The binder covers a β-sheet face of its target, a PqqD family protein from Sphingomonas, together with the neighbouring loops and part of a helix. Hydrophobic and aromatic side chains line this surface, with acidic residues and arginines around them. All structures and outcomes here are computed, and every statement about binding rests on a prediction rather than a measurement.

Target sequence: MAEAEPLDAVALAVWGAALADSTLVTQSSGVIGAEVDGETVLIGVDTGRYYGFDPVGSAIWLAIATPIRVDALCAKMIAHFAGDARAITLETRTFVARLLSRGLARTAD

Starting sequence of the 63-residue minibinder: QSAFMSFIELLYRLAKRFRREREAYEEEEEDGERIRFGFYESDLSPEEYEFLKEFRNILKKLQ

Predicted structure:
């Protein structure tokens, strides 16, 4: 039986938490963007949308420029940012889920 | 080269738009137990979208 769709923010947190540690994630091809003063602006040409990431989100985006395991990504973010490791892991996984849901990132085989 | 410069101008305009939106929204992500990473998204205007479609076609011709 298909599960009901959760709220957007809750759904992304649940999906992010459910990503396997060994899953490789990377930037999608065909995404156009630039870094300006530590922030990222991306353009989804196929969708007609644009995206902005603050410096924290930009760090995640840069870290997935080549395929990286979800657990390794989270470890990098924990080492990079001050704060509670569980909170950083949750937010990193949620951010990755956001990227996947918008087609900005993909899982790599 | 004029299309490339227009694209660069668009990128700077989008970055400025994003920064304005972020600064107007004052919540600190380090407050409380949960850290929130900033993720902003919005639609391109119809004119911006049409430009990008043509820009992509130009790049294809160069490759």
């Amino acid at each position: 039986m298909a599960e009901a769709e959760p709220l957007d923010a809750v759904a992304l947190a649940v999906w992010g938490a459910a990503l396997a540690d060994s899953t490789l994630v990377t930037q999608s091809s065909g995404v156009i963007g630039a870094e300006v003063d530590g922030e990222t602006v991306l353009i989804g040409v196929d969708t007609g949308r644009y995206y902005g990431f603050d410096p924290v989100g930009s760090a995640i985006w840069l870290a997935i420029a080549t395929p990286i395991r979800v657990d390794a990504l989270c470890a990098k973010m924990i080492a990079h940012f001050a704060g509670d490791a569980r909170a950083i892991t949750l937010e990193t996984r949620t951010f990755v889920a956001r990227l996947l849901s918008r087609g900005l990132a993909r899982t790599a085989d | 080269q004029s299309a490339f410069m227009s694209f660069i101008e668009l990128l700077y305009r989008l970055a400025k738009r994003f920064r304005r939106e972020r600064e107007a929204y004052e919540e600190e992500e380090e407050d409380g137990e949960r850290i929130r990473f900033g993720f902003y998204e919005s639609d391109l205007s119809p004119e911006e979208y049409e430009f990008l479609k043509e820009f992509r076609n130009i790049l294809k011709k160069l490759q």

The binder lays its first helix across the sheet, pairs a strand with target Y50 and G52, and rests its second helix near target I43 and V45. Each design is made from the current lead, initially the starting sequence, and compared with it. Swapped residues always belong to the binder.

The first design is F18L+F37D. F18, in the first helix, touches target E39, G52 and F53, while loop residue F37 lies against target V56, I60, E91, T92 and F95. The design outperforms the start in silico and becomes the current lead. L18 settles against target V41, Y50, Y51 and G52, and D37 forms a salt bridge with target R98. A better fit on the sheet, the new charge pair, or both may be responsible.

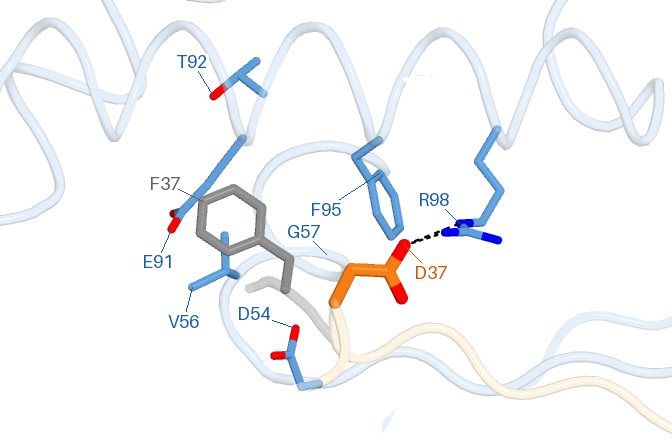
F37D near target E91, F95 and R98, with the old side chain gray, the new one orange and target residues blue. These views use one predicted model apiece and draw its polar contacts as dashes; some don't hold up in repeat predictions, and the text doesn't count them.

L14T+L44R alters a helix leucine touching target I43 and Y50, and a loop leucine that lies along target G48, R49 and Y50 and makes a backbone hydrogen bond to G48. The predicted effect is strongly negative, with no reliable binding pose. Threonine offers less nonpolar surface, and arginine may be repelled by target R49.

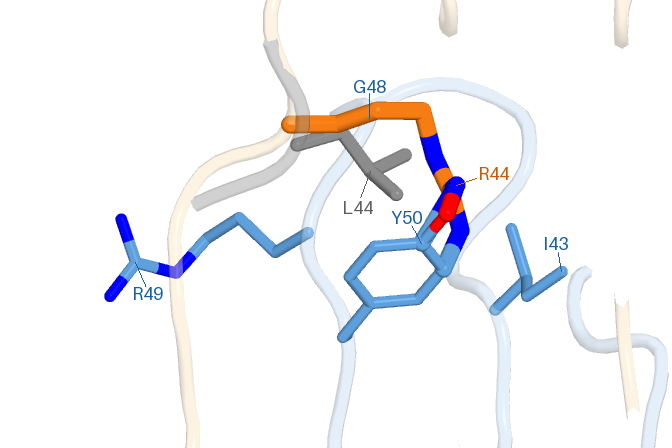
L44R with target I43, G48, R49 and Y50.

In A15W+Y40T, the helix alanine touches target V36 and the strand tyrosine makes a backbone hydrogen bond to target G52. Predicted binding is essentially unchanged, and neither swap is kept. W15 adds contact with target V41 as binder L18 loses it. T40 preserves the hydrogen bond, which needs no aromatic ring.

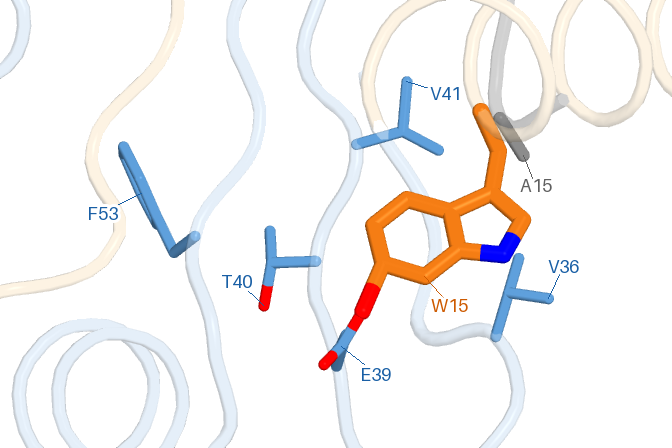
A15W with target V36, E39 and V41.

L18W+E41D+S42T changes the leucine on the sheet and two strand residues. E41 forms salt bridges with target R49 and R102, and S42 pairs with the backbone of target Y50. The combination is expected to hurt severely, and the model cannot place the binder with confidence. Tryptophan may be too bulky, or aspartate too short to reach both arginines.

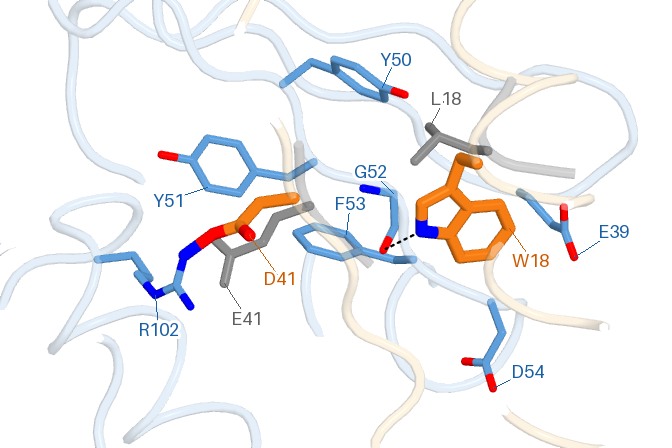
L18W and E41D with target Y50, Y51, G52 and R102.

R17W+R22D replaces two arginines of the first helix, one grazing target Y50 and the other forming a salt bridge with target E39. It underperforms badly in silico, leaving the pose uncertain. Turning attraction to E39 into repulsion is a plausible cause, though the tryptophan may contribute.

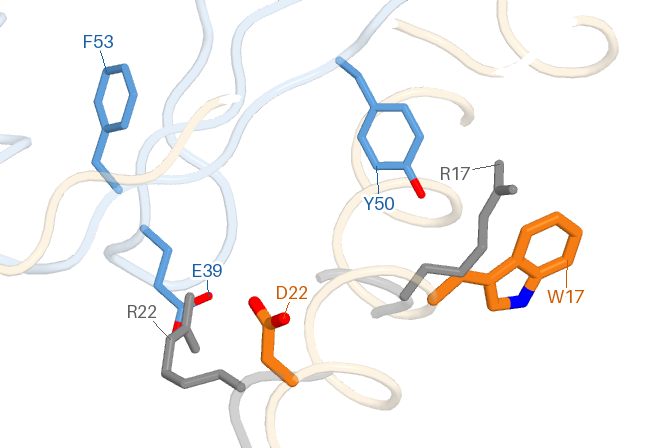
R22D and R17W, overlaid on the earlier pose, with target E39, Y50 and F53.

Next comes F7S+D37E+G38E. F7 rests on target I32, D37 pairs with target R98, and G38 hydrogen-bonds to the backbone of target D54. The predicted effect is large and negative, and no dependable complex emerges. Glutamate at 38 could stiffen the loop and repel D54, while serine gives up a hydrophobic contact.

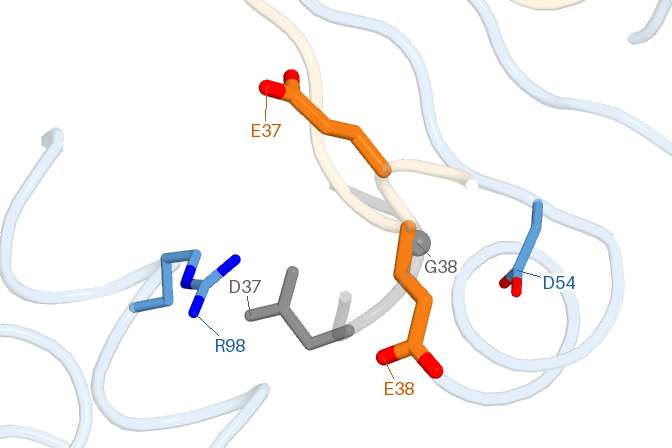
G38E and D37E with target D54 and R98.

Y12V+L44R shortens a helix residue touching target V36 and again replaces the leucine along target G48 to Y50. These swaps are expected to hurt greatly, and the binder's position is unresolved. Suspicion falls on the recurring arginine, although it is never tested alone.

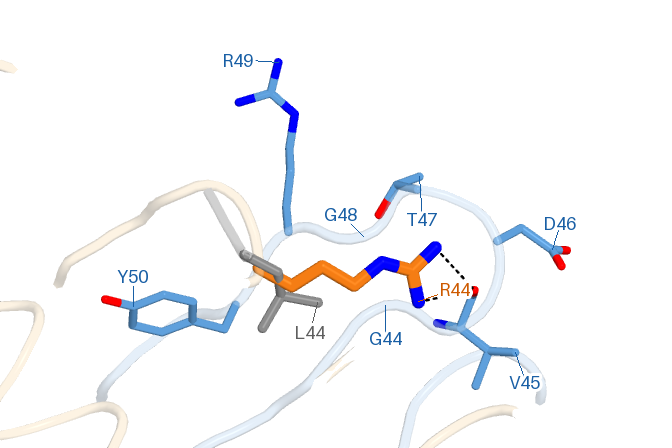
L44R with target T47, G48, R49 and Y50.

F7Q+E41Y+L44F changes the contact with target I32, the salt bridges to target R49 and R102, and the leucine beside target G48. In silico, the design underperforms by a wide margin and has no trustworthy pose. Losing the acid between the arginines could be costly, as could crowding at 44 or polarity at 7.

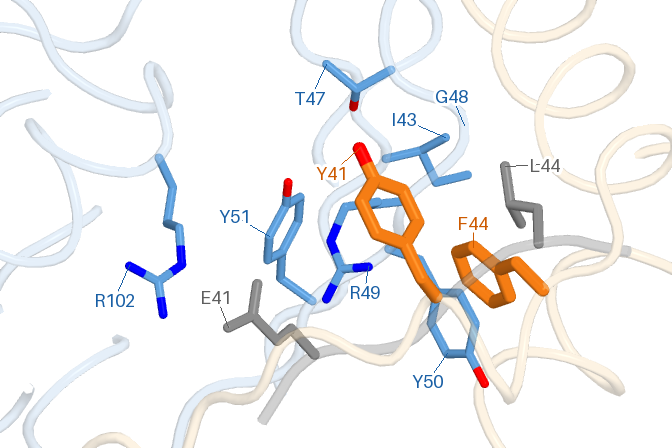
L44F and E41Y, overlaid on the earlier pose, with target G48, R49, Y50 and R102.

In F39D+K53A, the strand phenylalanine fills a pocket formed by target Y51, F53, F95, R98, R102 and L104, whereas K53 of the second helix only brushes target V45. The predicted effect is sharply negative, without a credible docked structure. Putting a charge in a largely hydrophobic pocket seems the likelier problem.

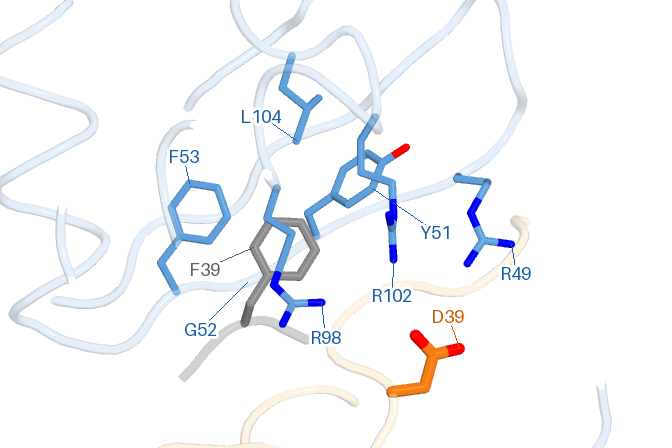
F39D, overlaid on the earlier pose, with target Y51, F53, R98 and L104.

R36E+D43K reverses the charges of a loop arginine with no stable target contact and a strand aspartate paired with target R49. The design performs about like the current lead in silico and is not retained. E36 also finds no steady partner, and K43 sits near the like charge of R49, suggesting that this salt bridge is dispensable.

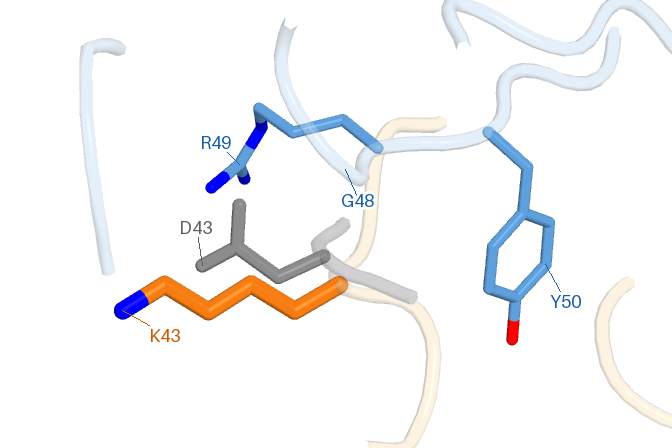
D43K with target G48, R49 and Y50.

L18F+R22A restores the original phenylalanine where leucine touches target V41 and Y50 to G52, and removes the arginine paired with target E39. The pair is expected to hurt considerably, with no convincing pose. Since the starting design docks with F18, the missing salt bridge may matter, but the swaps are not separated.

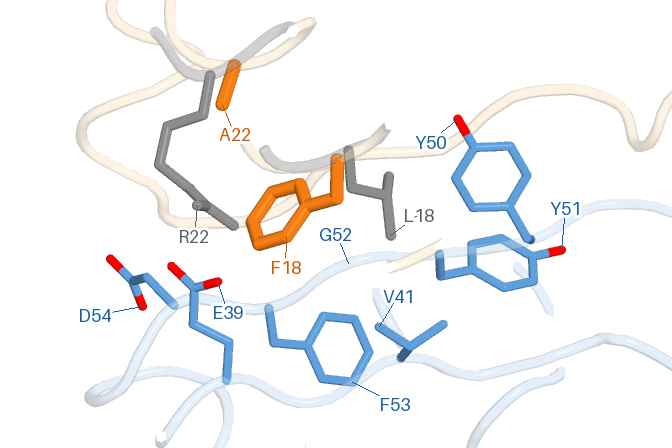
L18F and R22A with target E39, V41, Y50 and G52.

F39M+Y40T+R56S changes the pocket phenylalanine, the tyrosine paired with target G52, and a second-helix arginine that touches target V45 and forms a salt bridge with target D46. The predicted effect is positive, and all three swaps enter the current lead. M39 keeps target Y51, F53, F95 and R98, trading R102 and L104 for L99. T40 retains its backbone bond, S56 skims V45, and binder Y49 gains a hydrogen bond to the V45 backbone. Flexible methionine may fit the pocket better, but no swap can be credited individually.

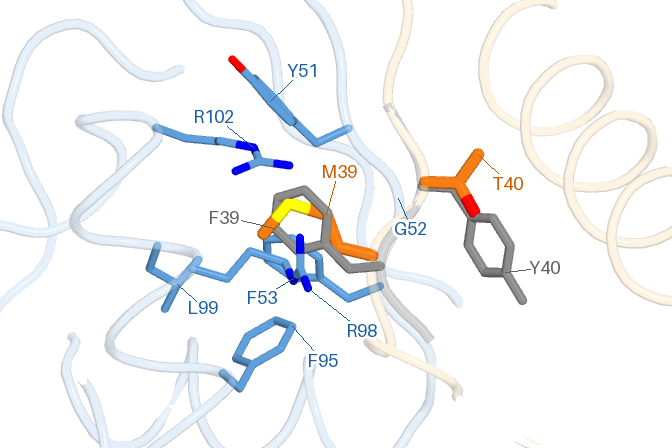
F39M and Y40T with target Y51, G52, F53, F95 and L99.

R19L+L44M replaces another helix arginine paired with target E39, along with the leucine on target G48 and Y50. It underperforms heavily in silico. M44 keeps the leucine's contacts and adds target I43, whereas L19 hardly reaches E39, so the lost salt bridge is the more likely explanation.

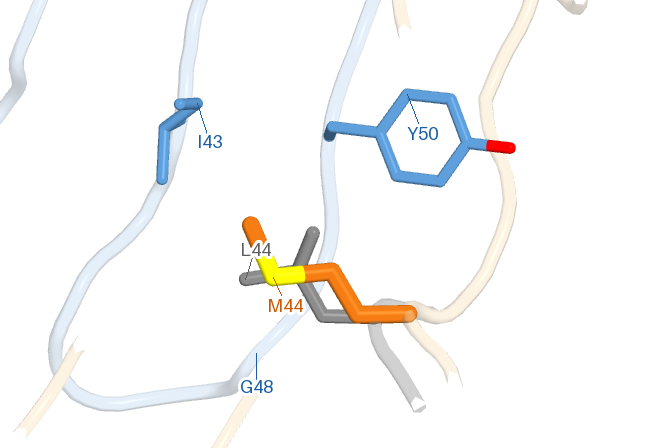
L44M with target I43, G48 and Y50.

M39F+T40D changes the methionine in the pocket by target F95 and the threonine paired with target G52. The predicted effect is markedly negative. F39 recovers its earlier contacts and D40 keeps the backbone bond, but binder L18 loses target V41 and G52. Because earlier leads accommodate F39, an acid near target E39 and D54 may be the larger liability.

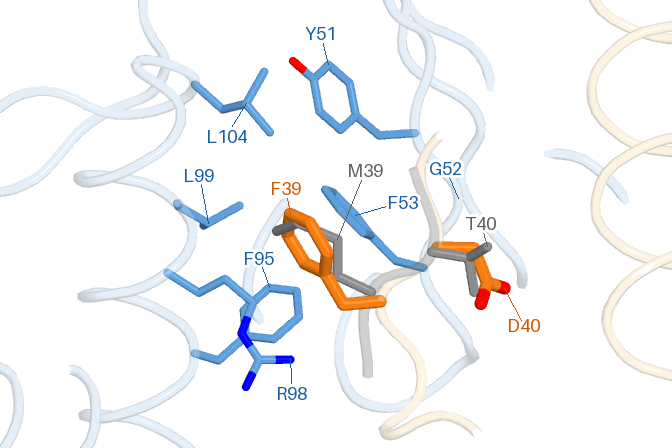
M39F and T40D with target Y51, G52, F53 and F95.

M39Y+Y49N alters the pocket methionine and a second-helix tyrosine that touches target T47 and G48 and hydrogen-bonds to the backbone of target V45 and D46. This is expected to hurt. Y39 lacks the contacts with target Y51 and L99, and N49 only just reaches G48. Either loosened grip could account for the decline.

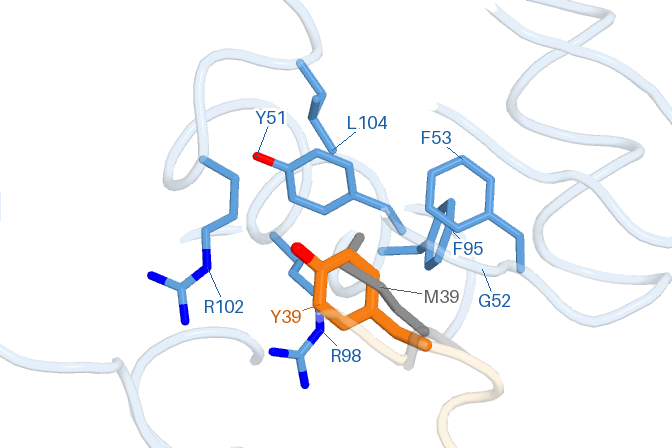
M39Y with target Y51, F53, F95 and R98.

Y12D+L18R puts charges where the first helix meets target V36, V41 and Y50 to G52. The design greatly underperforms in silico, and no pose is well supported. Covering this nonpolar surface with charged groups probably costs too much in lost hydration.

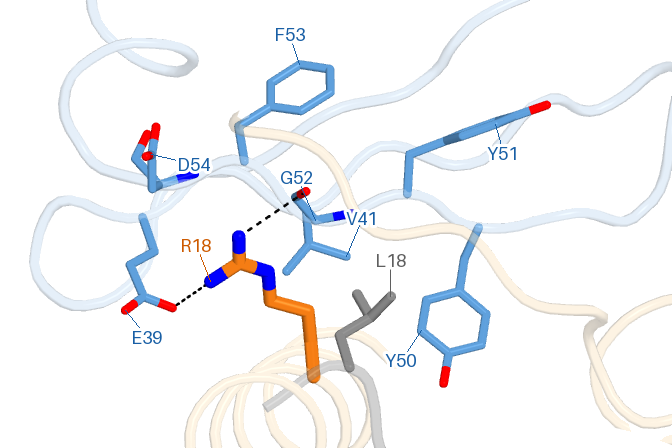
L18R with target V41, Y50, Y51 and G52.

L18M+D43A changes the same sheet-facing leucine and the aspartate paired with target R49. A large negative effect is predicted. M18 touches the same residues as leucine, while A43 loses the salt bridge. Since D43K also gives up that bridge without apparent cost, the contacts do not explain this result.

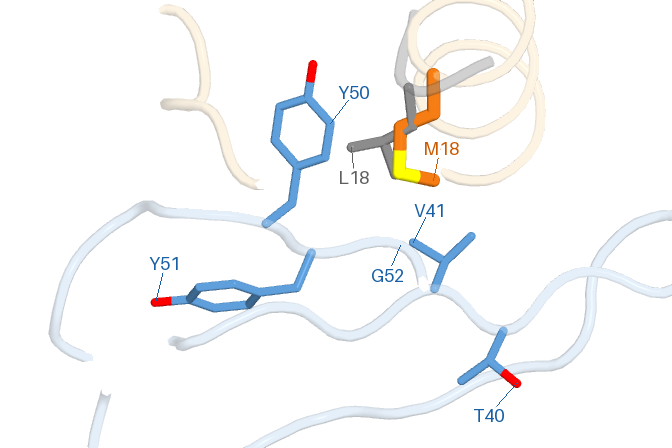
L18M with target V41, Y50, Y51 and G52.

A15R+L52A enlarges the alanine on target V36 and trims a second-helix leucine touching target I43 and V45. The pair is expected to help and is carried into the current lead. R15 lies along target V36 and V41, hydrogen-bonds to the V36 backbone, and forms salt bridges with target D37 and E39. A52 retains only I43. Arginine plausibly suits this border between nonpolar and acidic surface, although its effect is not isolated.

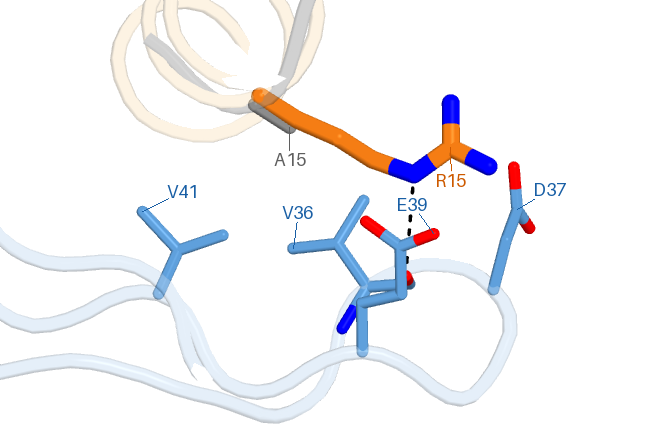
A15R with target V36, D37, E39 and V41.

This design is the best overall, carrying A15R+F18L+F37D+F39M+Y40T+L52A+R56S. It far outperforms the start in silico, and its interface is predicted with confidence.

Final sequence: QSAFMSFIELLYRLRKRLRREREAYEEEEEDGERIRDGMTESDLSPEEYEFAKEFSNILKKLQ

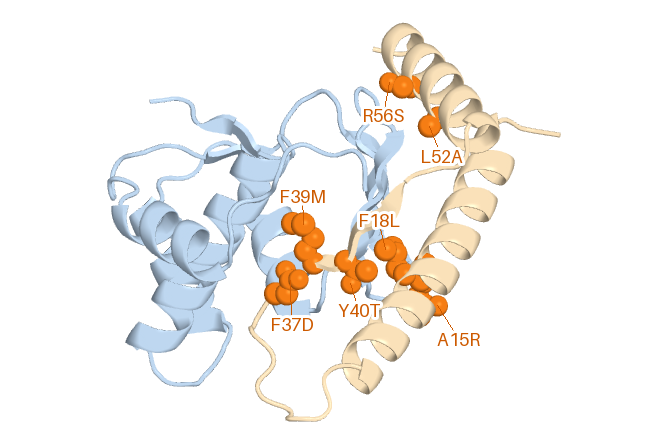
The final complex, with the target pale blue, the binder pale orange and side chains that differ from the start as orange spheres.

The predictions favor a binder that covers the target's sheet with hydrophobic side chains at 7, 11, 12, 14, 18 and 44, especially leucine at 18, and places methionine at 39 in the pocket by target F53 and F95. Backbone bonds from 38, 40, 42 and 44 secure the sheet edge, and Y49 holds the target loop at V45 to G48. Around this core they favor complementary charges: arginines at 15, 19 and 22 facing target E39, aspartate at 37 facing target R98, and glutamate at 41 between target R49 and R102. Small residues suffice at 52 and 56, and 36 and 43 tolerate a joint charge reversal. With the caveat that swaps are always tested in combination, the predictions argue against charges at 18, 39 or 44, acids at 38 or 40, larger residues at 18, and loss of the salt bridges to target E39.